The target is proline dipeptidase from Spiroplasma, possibly a single domain of it.

Target sequence: MYIINKNEVFTSELVFKNSKFICFMSYVETQQDIINFLAKYKDKSATCNCYAYVIGKRRENIYKTDNGEIRNSAGRAILNNILNKELTNIIVLVIKYAGPVLLGFDSLQTIYGAITRKVIDLAPLTKISEYIKVGILFRPLNEIFVKELLSKYNIKITRRDFYRKNLLYTIIVNKTSNWTHELDALIVKGTIYSYKILR

Starting nanobody, numbered sequentially along the chain: QVQLQESGGGLVQAGGSLRLSCAASGRTSDIVTMGWFRQAPGKEREFVAAILWRGSFTNYADSVKGRFTISRDNAKNTVYLQMNSLKPEDTAVYYCAASEVNTMSGDFSYWGQGTQVTVSS

Co-folded model of the target and the binder:
């Protein structure tokens, strides 16, 4: 999953057969963020204000609306482009200022898709870190050395247990990092006995 | 509070050109849209042009389309109106306006004091 910059609203625009479209895209975490964004960027004087959003690490909160366009011509196209880019915690609003030429379903779907891709292409994407708990088992003699290594990599120790004559650390690691390669090397050196994924 | 200061008005012959400037000061970080309006004597104030403060999206009144260009310089917090091919009908007081919400021809919240543009035949 990817997110965009939290401190910036991105914009794009398109003109098609004298109809003008503007797009605003923002990072969002909460329903209040959605409300605030729409209050600021929706234009009541425009023909249509169509949007979609996705919130959550598992994209558990998804919404789309056509809001005055032909059913499934706007919101679906916007949402599909968000999903295809593996984005979350994002809202995309597309505003239409209609020209004299009426646009059909296929044209609208294409335009809403294109302006959404255009605004997404403006934003640098940051991969969401996915953290997991790992247990590491080692001799107490190595504790200072293990602590220094974990601190060097900014790895958080959440639990310290004493099991028989050994220490068991519960650590939080980035699932997408090279943590397995690093821990395997520590086993080979004898610095730790073993590790296992706890959740 | 946003304060707006227009400049660049004056007298010009028909067919000529003039460039208006509007400097914004105060709490400008919340501005979304800037625009120009005008009011001729005895008439209601009318929309001329608007620009999205972060982006290139613009809207123009039909009466000025193709002759007037709105632009901005965010580093100077300034919006411009380049007026070409001026007609006597363009004679008016021109007002700069700002909004903290997106609006391309709707109501604006902040207004300058205006600058006179007079186009002689």

All structures and binding effects described here are computed, not measured.

## Round 1: positions 30 and 104

Would a variant with serine in place of Asp30 and leucine in place of Met104 improve our hit against the target?

Result: No, a large predicted setback, so the starting design remains the running best.

In CDR1, Asp30 only grazes the target's Lys40. In CDR3, Met104 rests against the target's Tyr97 and hydrogen-bonds through its backbone to Asp43. The variant cannot be placed reliably on the target, and neither substitution can be blamed alone.

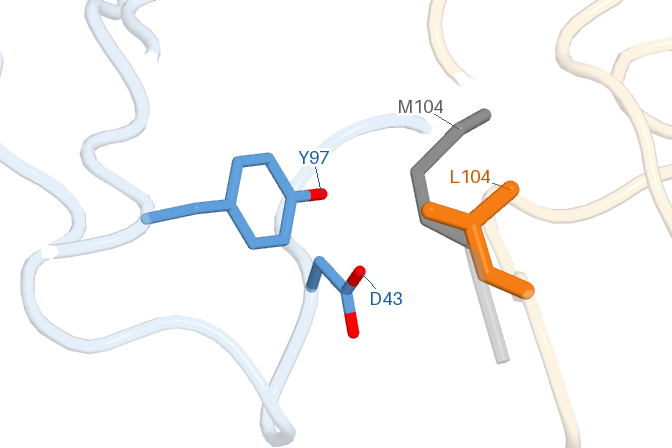
Leucine in place of Met104 near the target's Asp43 and Tyr97, with the old side chain gray, the new one orange and target residues blue. Only one of the repeated predictions is pictured each time, with dashes for its possible hydrogen bonds; the discussion ignores those that don't recur across predictions.

## Round 2: positions 32 and 105

With leucine in place of Val32 and glycine in place of Ser105, would the binder hold the target more weakly than the running best, or more strongly?

Result: More strongly, by prediction. This becomes the running best.

Leu32 in CDR1 meets the same helical target residues as valine, Lys40 and Tyr41, and its longer hydrocarbon chain may fit them more snugly. Gly105 in CDR3, like serine, just brushes the target's Ser45. The binder's Phe57 loses a backbone hydrogen bond to the target's Glu13. These contacts do not show which substitution helps.

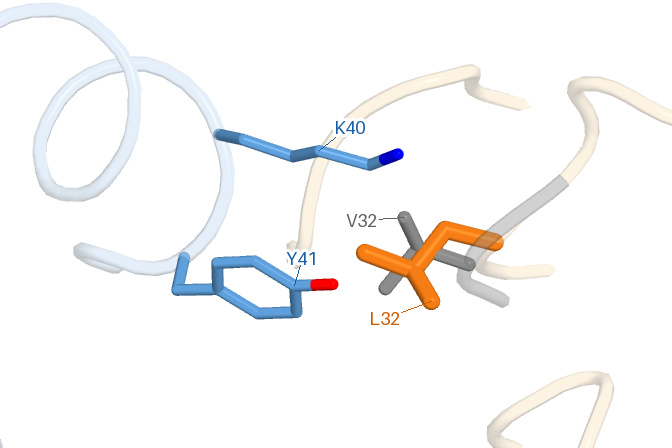
Leucine in place of Val32, beside the target's Lys40 and Tyr41.

## Round 3: position 57

Does leucine in place of Phe57 leave the binder's affinity intact?

Result: No, predicted affinity drops, and phenylalanine stays.

Phe57 in CDR2 lies against the target's Glu13, Lys20, Ile22 and Tyr97, all on strands. Leucine keeps the others but gives up packing with Glu13, while the binder's backbone at 56 and 57 gains hydrogen bonds to that residue. Those bonds apparently cannot replace the broad face of a ring.

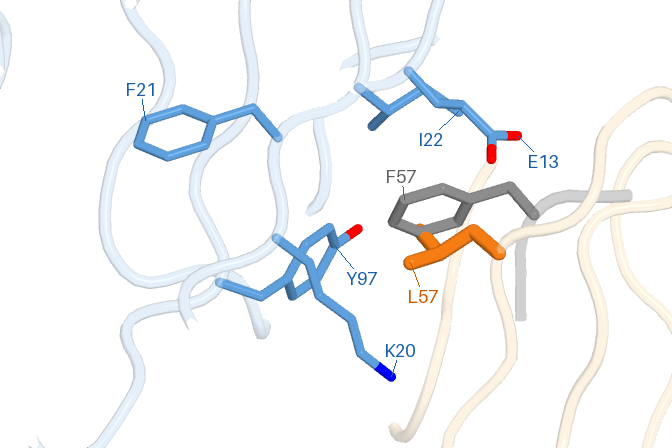
Leucine in place of Phe57, among the target's Glu13, Lys20, Ile22 and Tyr97.

## Round 4: positions 57 and 103

What happens to binding if we go with glutamate in place of Phe57 and lysine in place of Thr103?

Result: Modelled binding gets much weaker, and both are dropped.

No dependable complex emerges. Glutamate would put a negative charge near the target's Glu13 and nonpolar Ile22, plausibly a poor exchange for the ring. Thr103 in CDR3 only skims the target's Asp43 and Ser45, and lysine's effect there cannot be separated out.

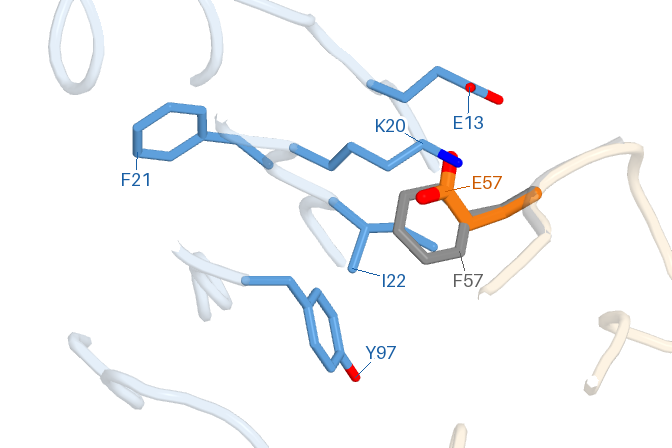
Glutamate in place of Phe57, overlaid on the earlier pose near the target's Glu13, Lys20, Ile22 and Tyr97.

## Round 5: positions 52 and 57

Would trading the running best for tryptophan in place of Leu52 and methionine in place of Phe57 improve our hit?

Result: No, a predicted setback. Neither is kept.

Leu52 in CDR2 touches the target's Ile22 and Phe24, and tryptophan extends that reach to Thr11 and Glu13. The binder's Ser56 also gains a backbone hydrogen bond to Glu13. Methionine, however, loses the target's Tyr97, so a cost at 57 could be masking a benefit at 52.

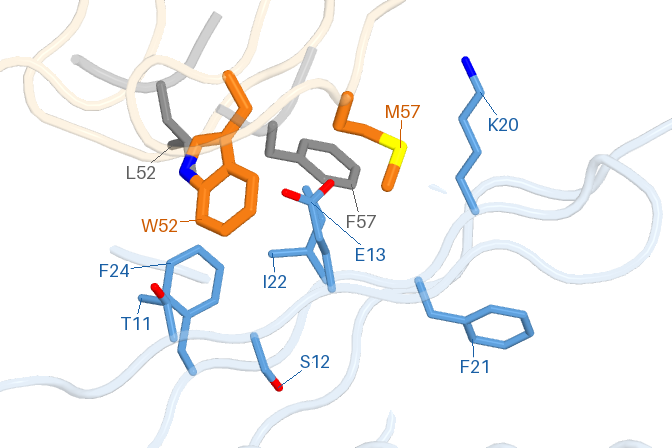
Tryptophan in place of Leu52 and methionine in place of Phe57, with the target's Thr11, Glu13, Lys20, Ile22 and Phe24.

## Round 6: position 57

Would alanine in place of Phe57 make binding weaker or stronger?

Result: Much weaker, the prediction says, so the running best stands.

Alanine trims the side chain to a methyl group, which could hardly span the target's surface from Glu13 to Tyr97. The binder's placement becomes uncertain. Since nothing else changes, the ring looks like an anchor of the interface.

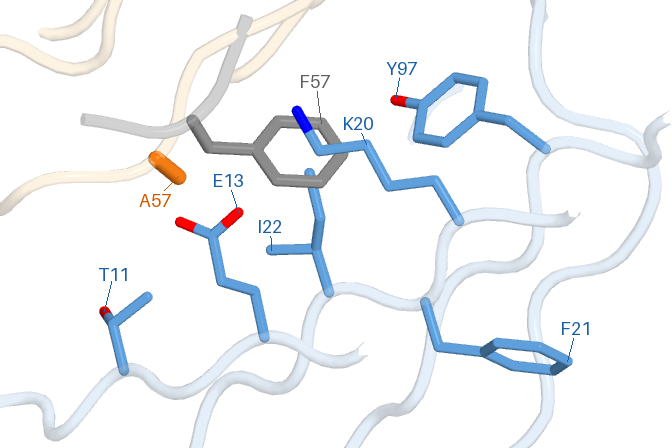
Alanine in place of Phe57, near the target's Glu13, Lys20, Ile22 and Tyr97.

## Round 7: positions 102 and 106

Does affinity survive serine in place of Asn102 and arginine in place of Gly106?

Result: No, computed affinity falls sharply, and the pair is discarded.

Asn102 in CDR3 contacts the target's Phe24 and Tyr41, hydrogen-bonds to the Tyr41 backbone, and shares a backbone-to-backbone bond with Lys40. The shorter serine keeps the Lys40 bond and Tyr41 packing but loses the rest. Arg106 presses against the target's Ser45, which glycine scarcely reached, though it may also restrict the loop. Either substitution could be responsible.

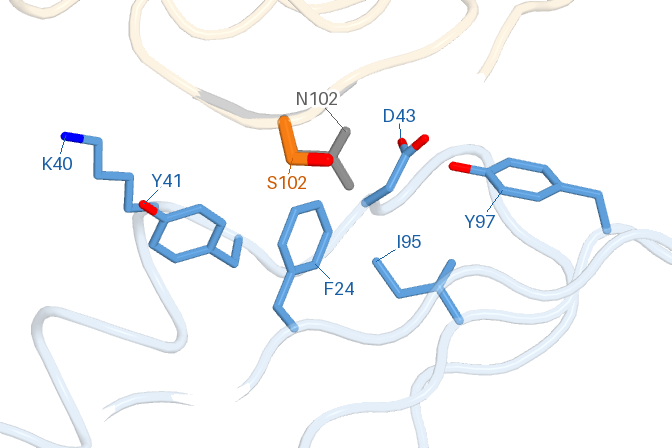
Serine in place of Asn102, with the target's Phe24, Lys40 and Tyr41.

## Round 8: positions 32 and 57

How does binding respond to phenylalanine in place of Leu32 and leucine in place of Phe57?

Result: It is predicted to weaken greatly. The running best is unchanged.

This variant finds no trustworthy position on the target. Leu57 alone, in round 3, cost less and still gave a defined interface. The extra damage therefore points to Phe32, whose ring may crowd the target's Lys40 and Tyr41.

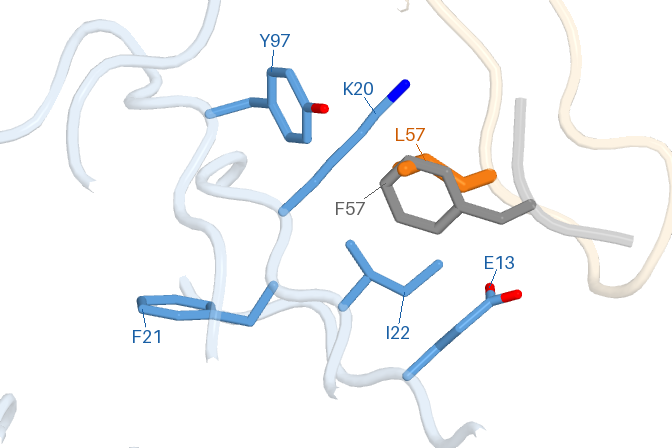
Leucine in place of Phe57, near the target's Glu13, Lys20, Ile22 and Tyr97.

## Round 9: positions 101 and 102

Would alanine in place of Val101 and serine in place of Asn102 give us a better hit?

Result: No, a major setback in the prediction, and neither goes forward.

Val101 in CDR3 leans on the target's Lys40, which alanine hardly reaches. Serine retains the target's Phe24 and Tyr41 this time, and the Lys40 backbone bond, but again loses the bond to Tyr41. The binder's Phe57 regains its backbone bond to the target's Glu13. Shrinking two neighbouring side chains probably leaves the fit too loose.

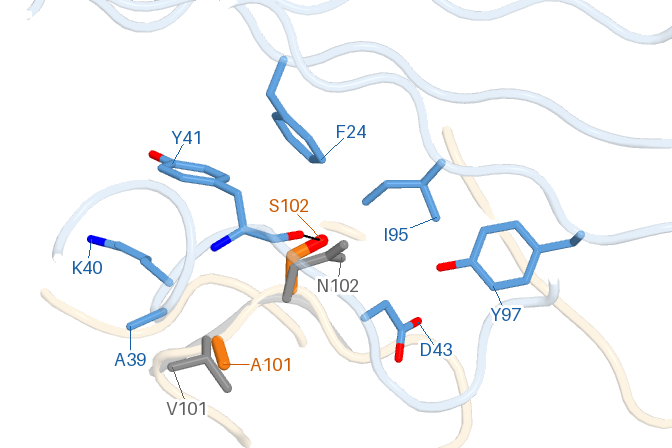
Alanine in place of Val101 and serine in place of Asn102, beside the target's Phe24, Lys40 and Tyr41.

## Round 10: position 102

Would the variant with isoleucine in place of Asn102 bind more weakly than the running best, or more strongly?

Result: More strongly, as modelled. It is the new running best.

Isoleucine keeps the packing with the target's Phe24 and Tyr41 and the backbone bond to Lys40, but gives up the hydrogen bond to Tyr41. That bond is evidently dispensable. Nonpolar bulk seems more useful beside these aromatic rings, which would also account for serine's poor showing.

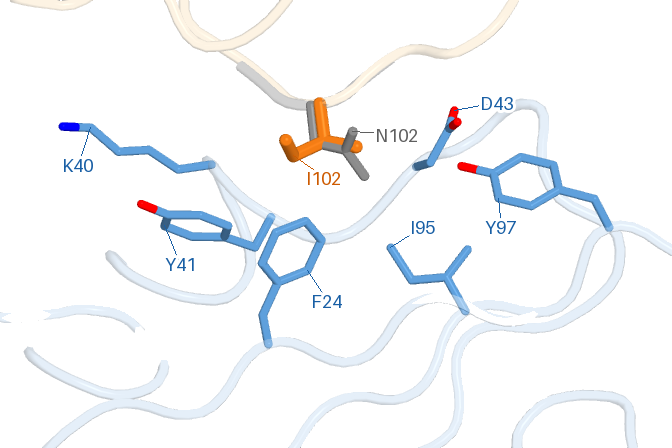
Isoleucine in place of Asn102, with the target's Phe24, Lys40 and Tyr41.

## Round 11: positions 32 and 104

Do tyrosine in place of Leu32 and tryptophan in place of Met104 leave affinity intact?

Result: No, expected affinity drops steeply, so both are set aside.

The complex can no longer be modelled with confidence. Large rigid rings replace flexible chains, at 32 against the target's Lys40 and Tyr41 and at 104 against its Tyr97. Crowding at either site is plausible, and at 32 it would agree with round 8.

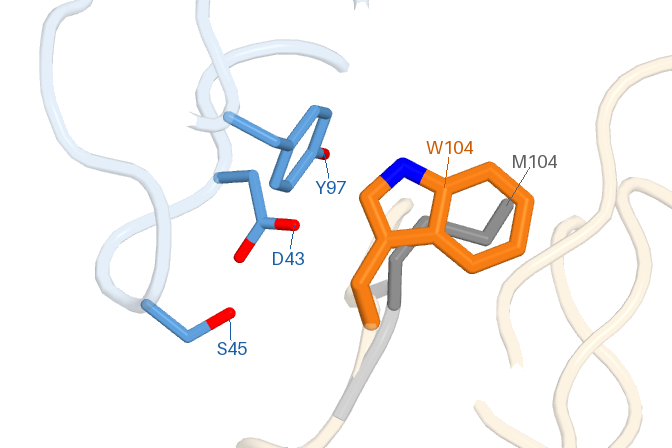
Tryptophan in place of Met104, overlaid on the earlier pose near the target's Asp43, Ser45 and Tyr97.

## Round 12: position 57

What happens to binding with isoleucine in place of Phe57?

Result: Predicted binding gets far weaker, and Phe57 is retained.

In the running best, Phe57 has its backbone bond to the target's Glu13 and covers Glu13, Lys20, Ile22 and Tyr97. With isoleucine, no convincing arrangement is found. Hydrophobicity alone seems insufficient: a compact chain branched near the backbone is a poor imitation of a flat ring.

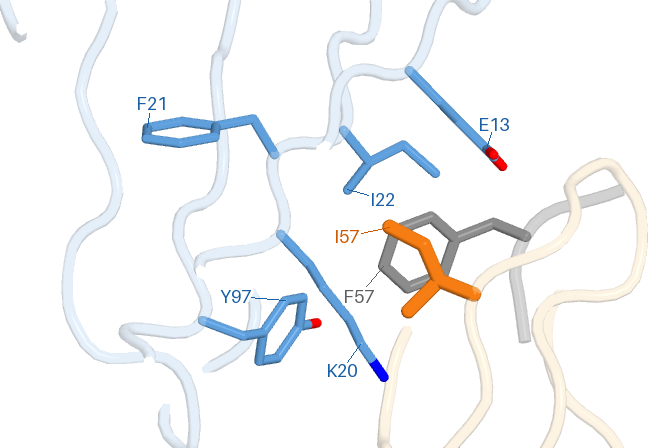
Isoleucine in place of Phe57, among the target's Glu13, Lys20, Ile22 and Tyr97.

## Round 13: positions 52 and 102

Would switching to phenylalanine in place of both Leu52 and Ile102 improve our hit?

Result: Yes, a large predicted improvement, making this the running best.

Phe52 keeps the target's Ile22 and Phe24 and adds Thr11. Phe102 preserves isoleucine's contacts and also reaches the target's Ile22, Asp43 and Ile95. Elsewhere, the binder's Phe57 picks up the target's Phe21 and its Thr103 hydrogen-bonds to Asp43, while its Ser56 loses a bond to Glu13. The new rings probably cover the nonpolar patch around Ile22 and Phe24 more fully, though they share the credit.

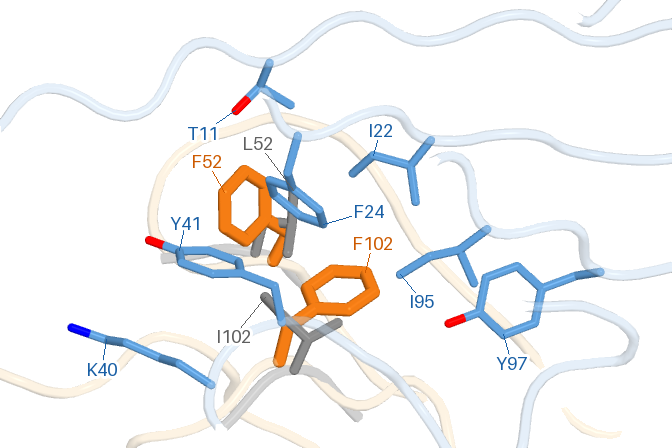
Phenylalanine in place of Leu52 and Ile102, with the target's Thr11, Ile22, Phe24, Tyr41 and Ile95.

## Round 14: position 104

Would leucine in place of Met104, on its own, weaken or strengthen binding?

Result: Weaken it, according to the prediction. Methionine stays.

Leucine keeps both the backbone bond to the target's Asp43 and the contact with Tyr97, so the differences lie in CDR2. Phe52 loses the target's Thr11, and Phe57 loses Tyr97 and its Glu13 bond while gaining Val15. The binder's Ser56 now bonds to Glu13. Branched leucine may shift the binder where slender methionine fits easily.

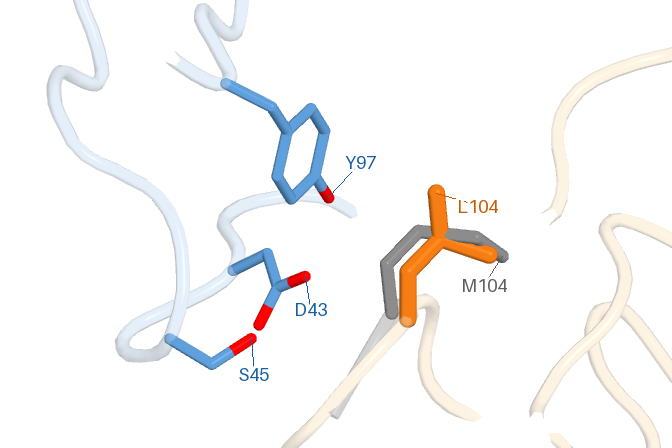
Leucine in place of Met104, beside the target's Asp43, Ser45 and Tyr97.

## Round 15: positions 52 and 102

Is affinity preserved with threonine in place of Phe52 and glutamate in place of Phe102?

Result: No, computed affinity falls a long way, and the running best holds.

The variant has no credible docking. Both rings over the target's Ile22 and Phe24 are gone, and glutamate would bring negative charge into a largely nonpolar site near Asp43. Either change could plausibly be enough.

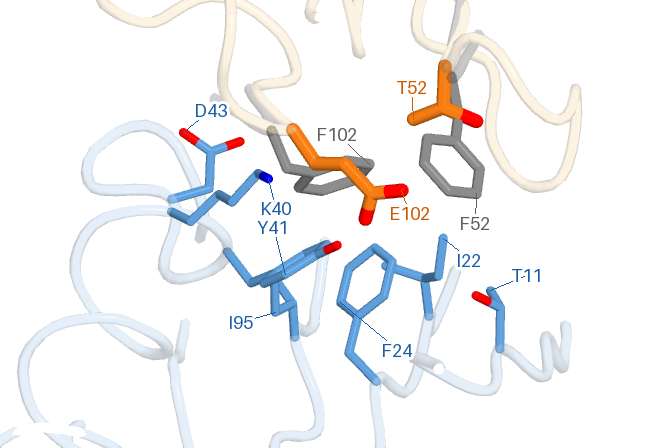
Threonine in place of Phe52 and glutamate in place of Phe102, overlaid on the earlier pose near the target's Ile22, Phe24, Tyr41 and Asp43.

## What the target wants

The overall best comes from round 13 and carries Leu32, Phe52, Phe102 and Gly105. Its interface is confidently modelled, and it is predicted to bind far better than the starting design.

Final sequence: QVQLQESGGGLVQAGGSLRLSCAASGRTSDILTMGWFRQAPGKEREFVAAIFWRGSFTNYADSVKGRFTISRDNAKNTVYLQMNSLKPEDTAVYYCAASEVFTMGGDFSYWGQGTQVTVSS

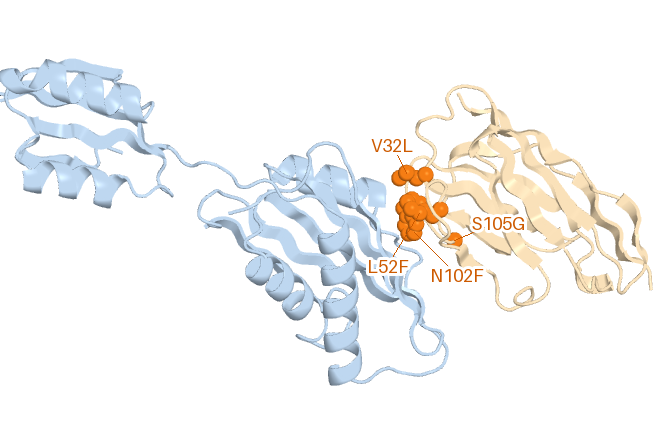
The final complex, with the target pale blue, the binder pale orange and side chains that differ from the start as orange spheres.

The predictions favor phenylalanine at binder positions 52, 57 and 102, gathered around the target's Ile22 and covering its neighbours Phe24, Tyr41, Ile95 and Tyr97. The evidence is firmest at 57, where every replacement fares worse. Position 102 rewards nonpolar bulk, while the ring at 52 is supported only in combination with it.

Around this core, they favor aliphatic Leu32 and Val101 against the target's helix at Lys40, and flexible Met104 against its Tyr97. Hydrogen bonds, mostly from the backbone, link binder residues 57, 58 and 102 to the target's Glu13, Lys20 and Lys40 respectively, and 103 and 104 to its Asp43.

The predictions argue against losing the ring at 57 or putting leucine at 104. On the weaker evidence of paired substitutions, they also discourage rings at 32, tryptophan at 104, shrinking 101, and small polar or acidic side chains at 52 and 102.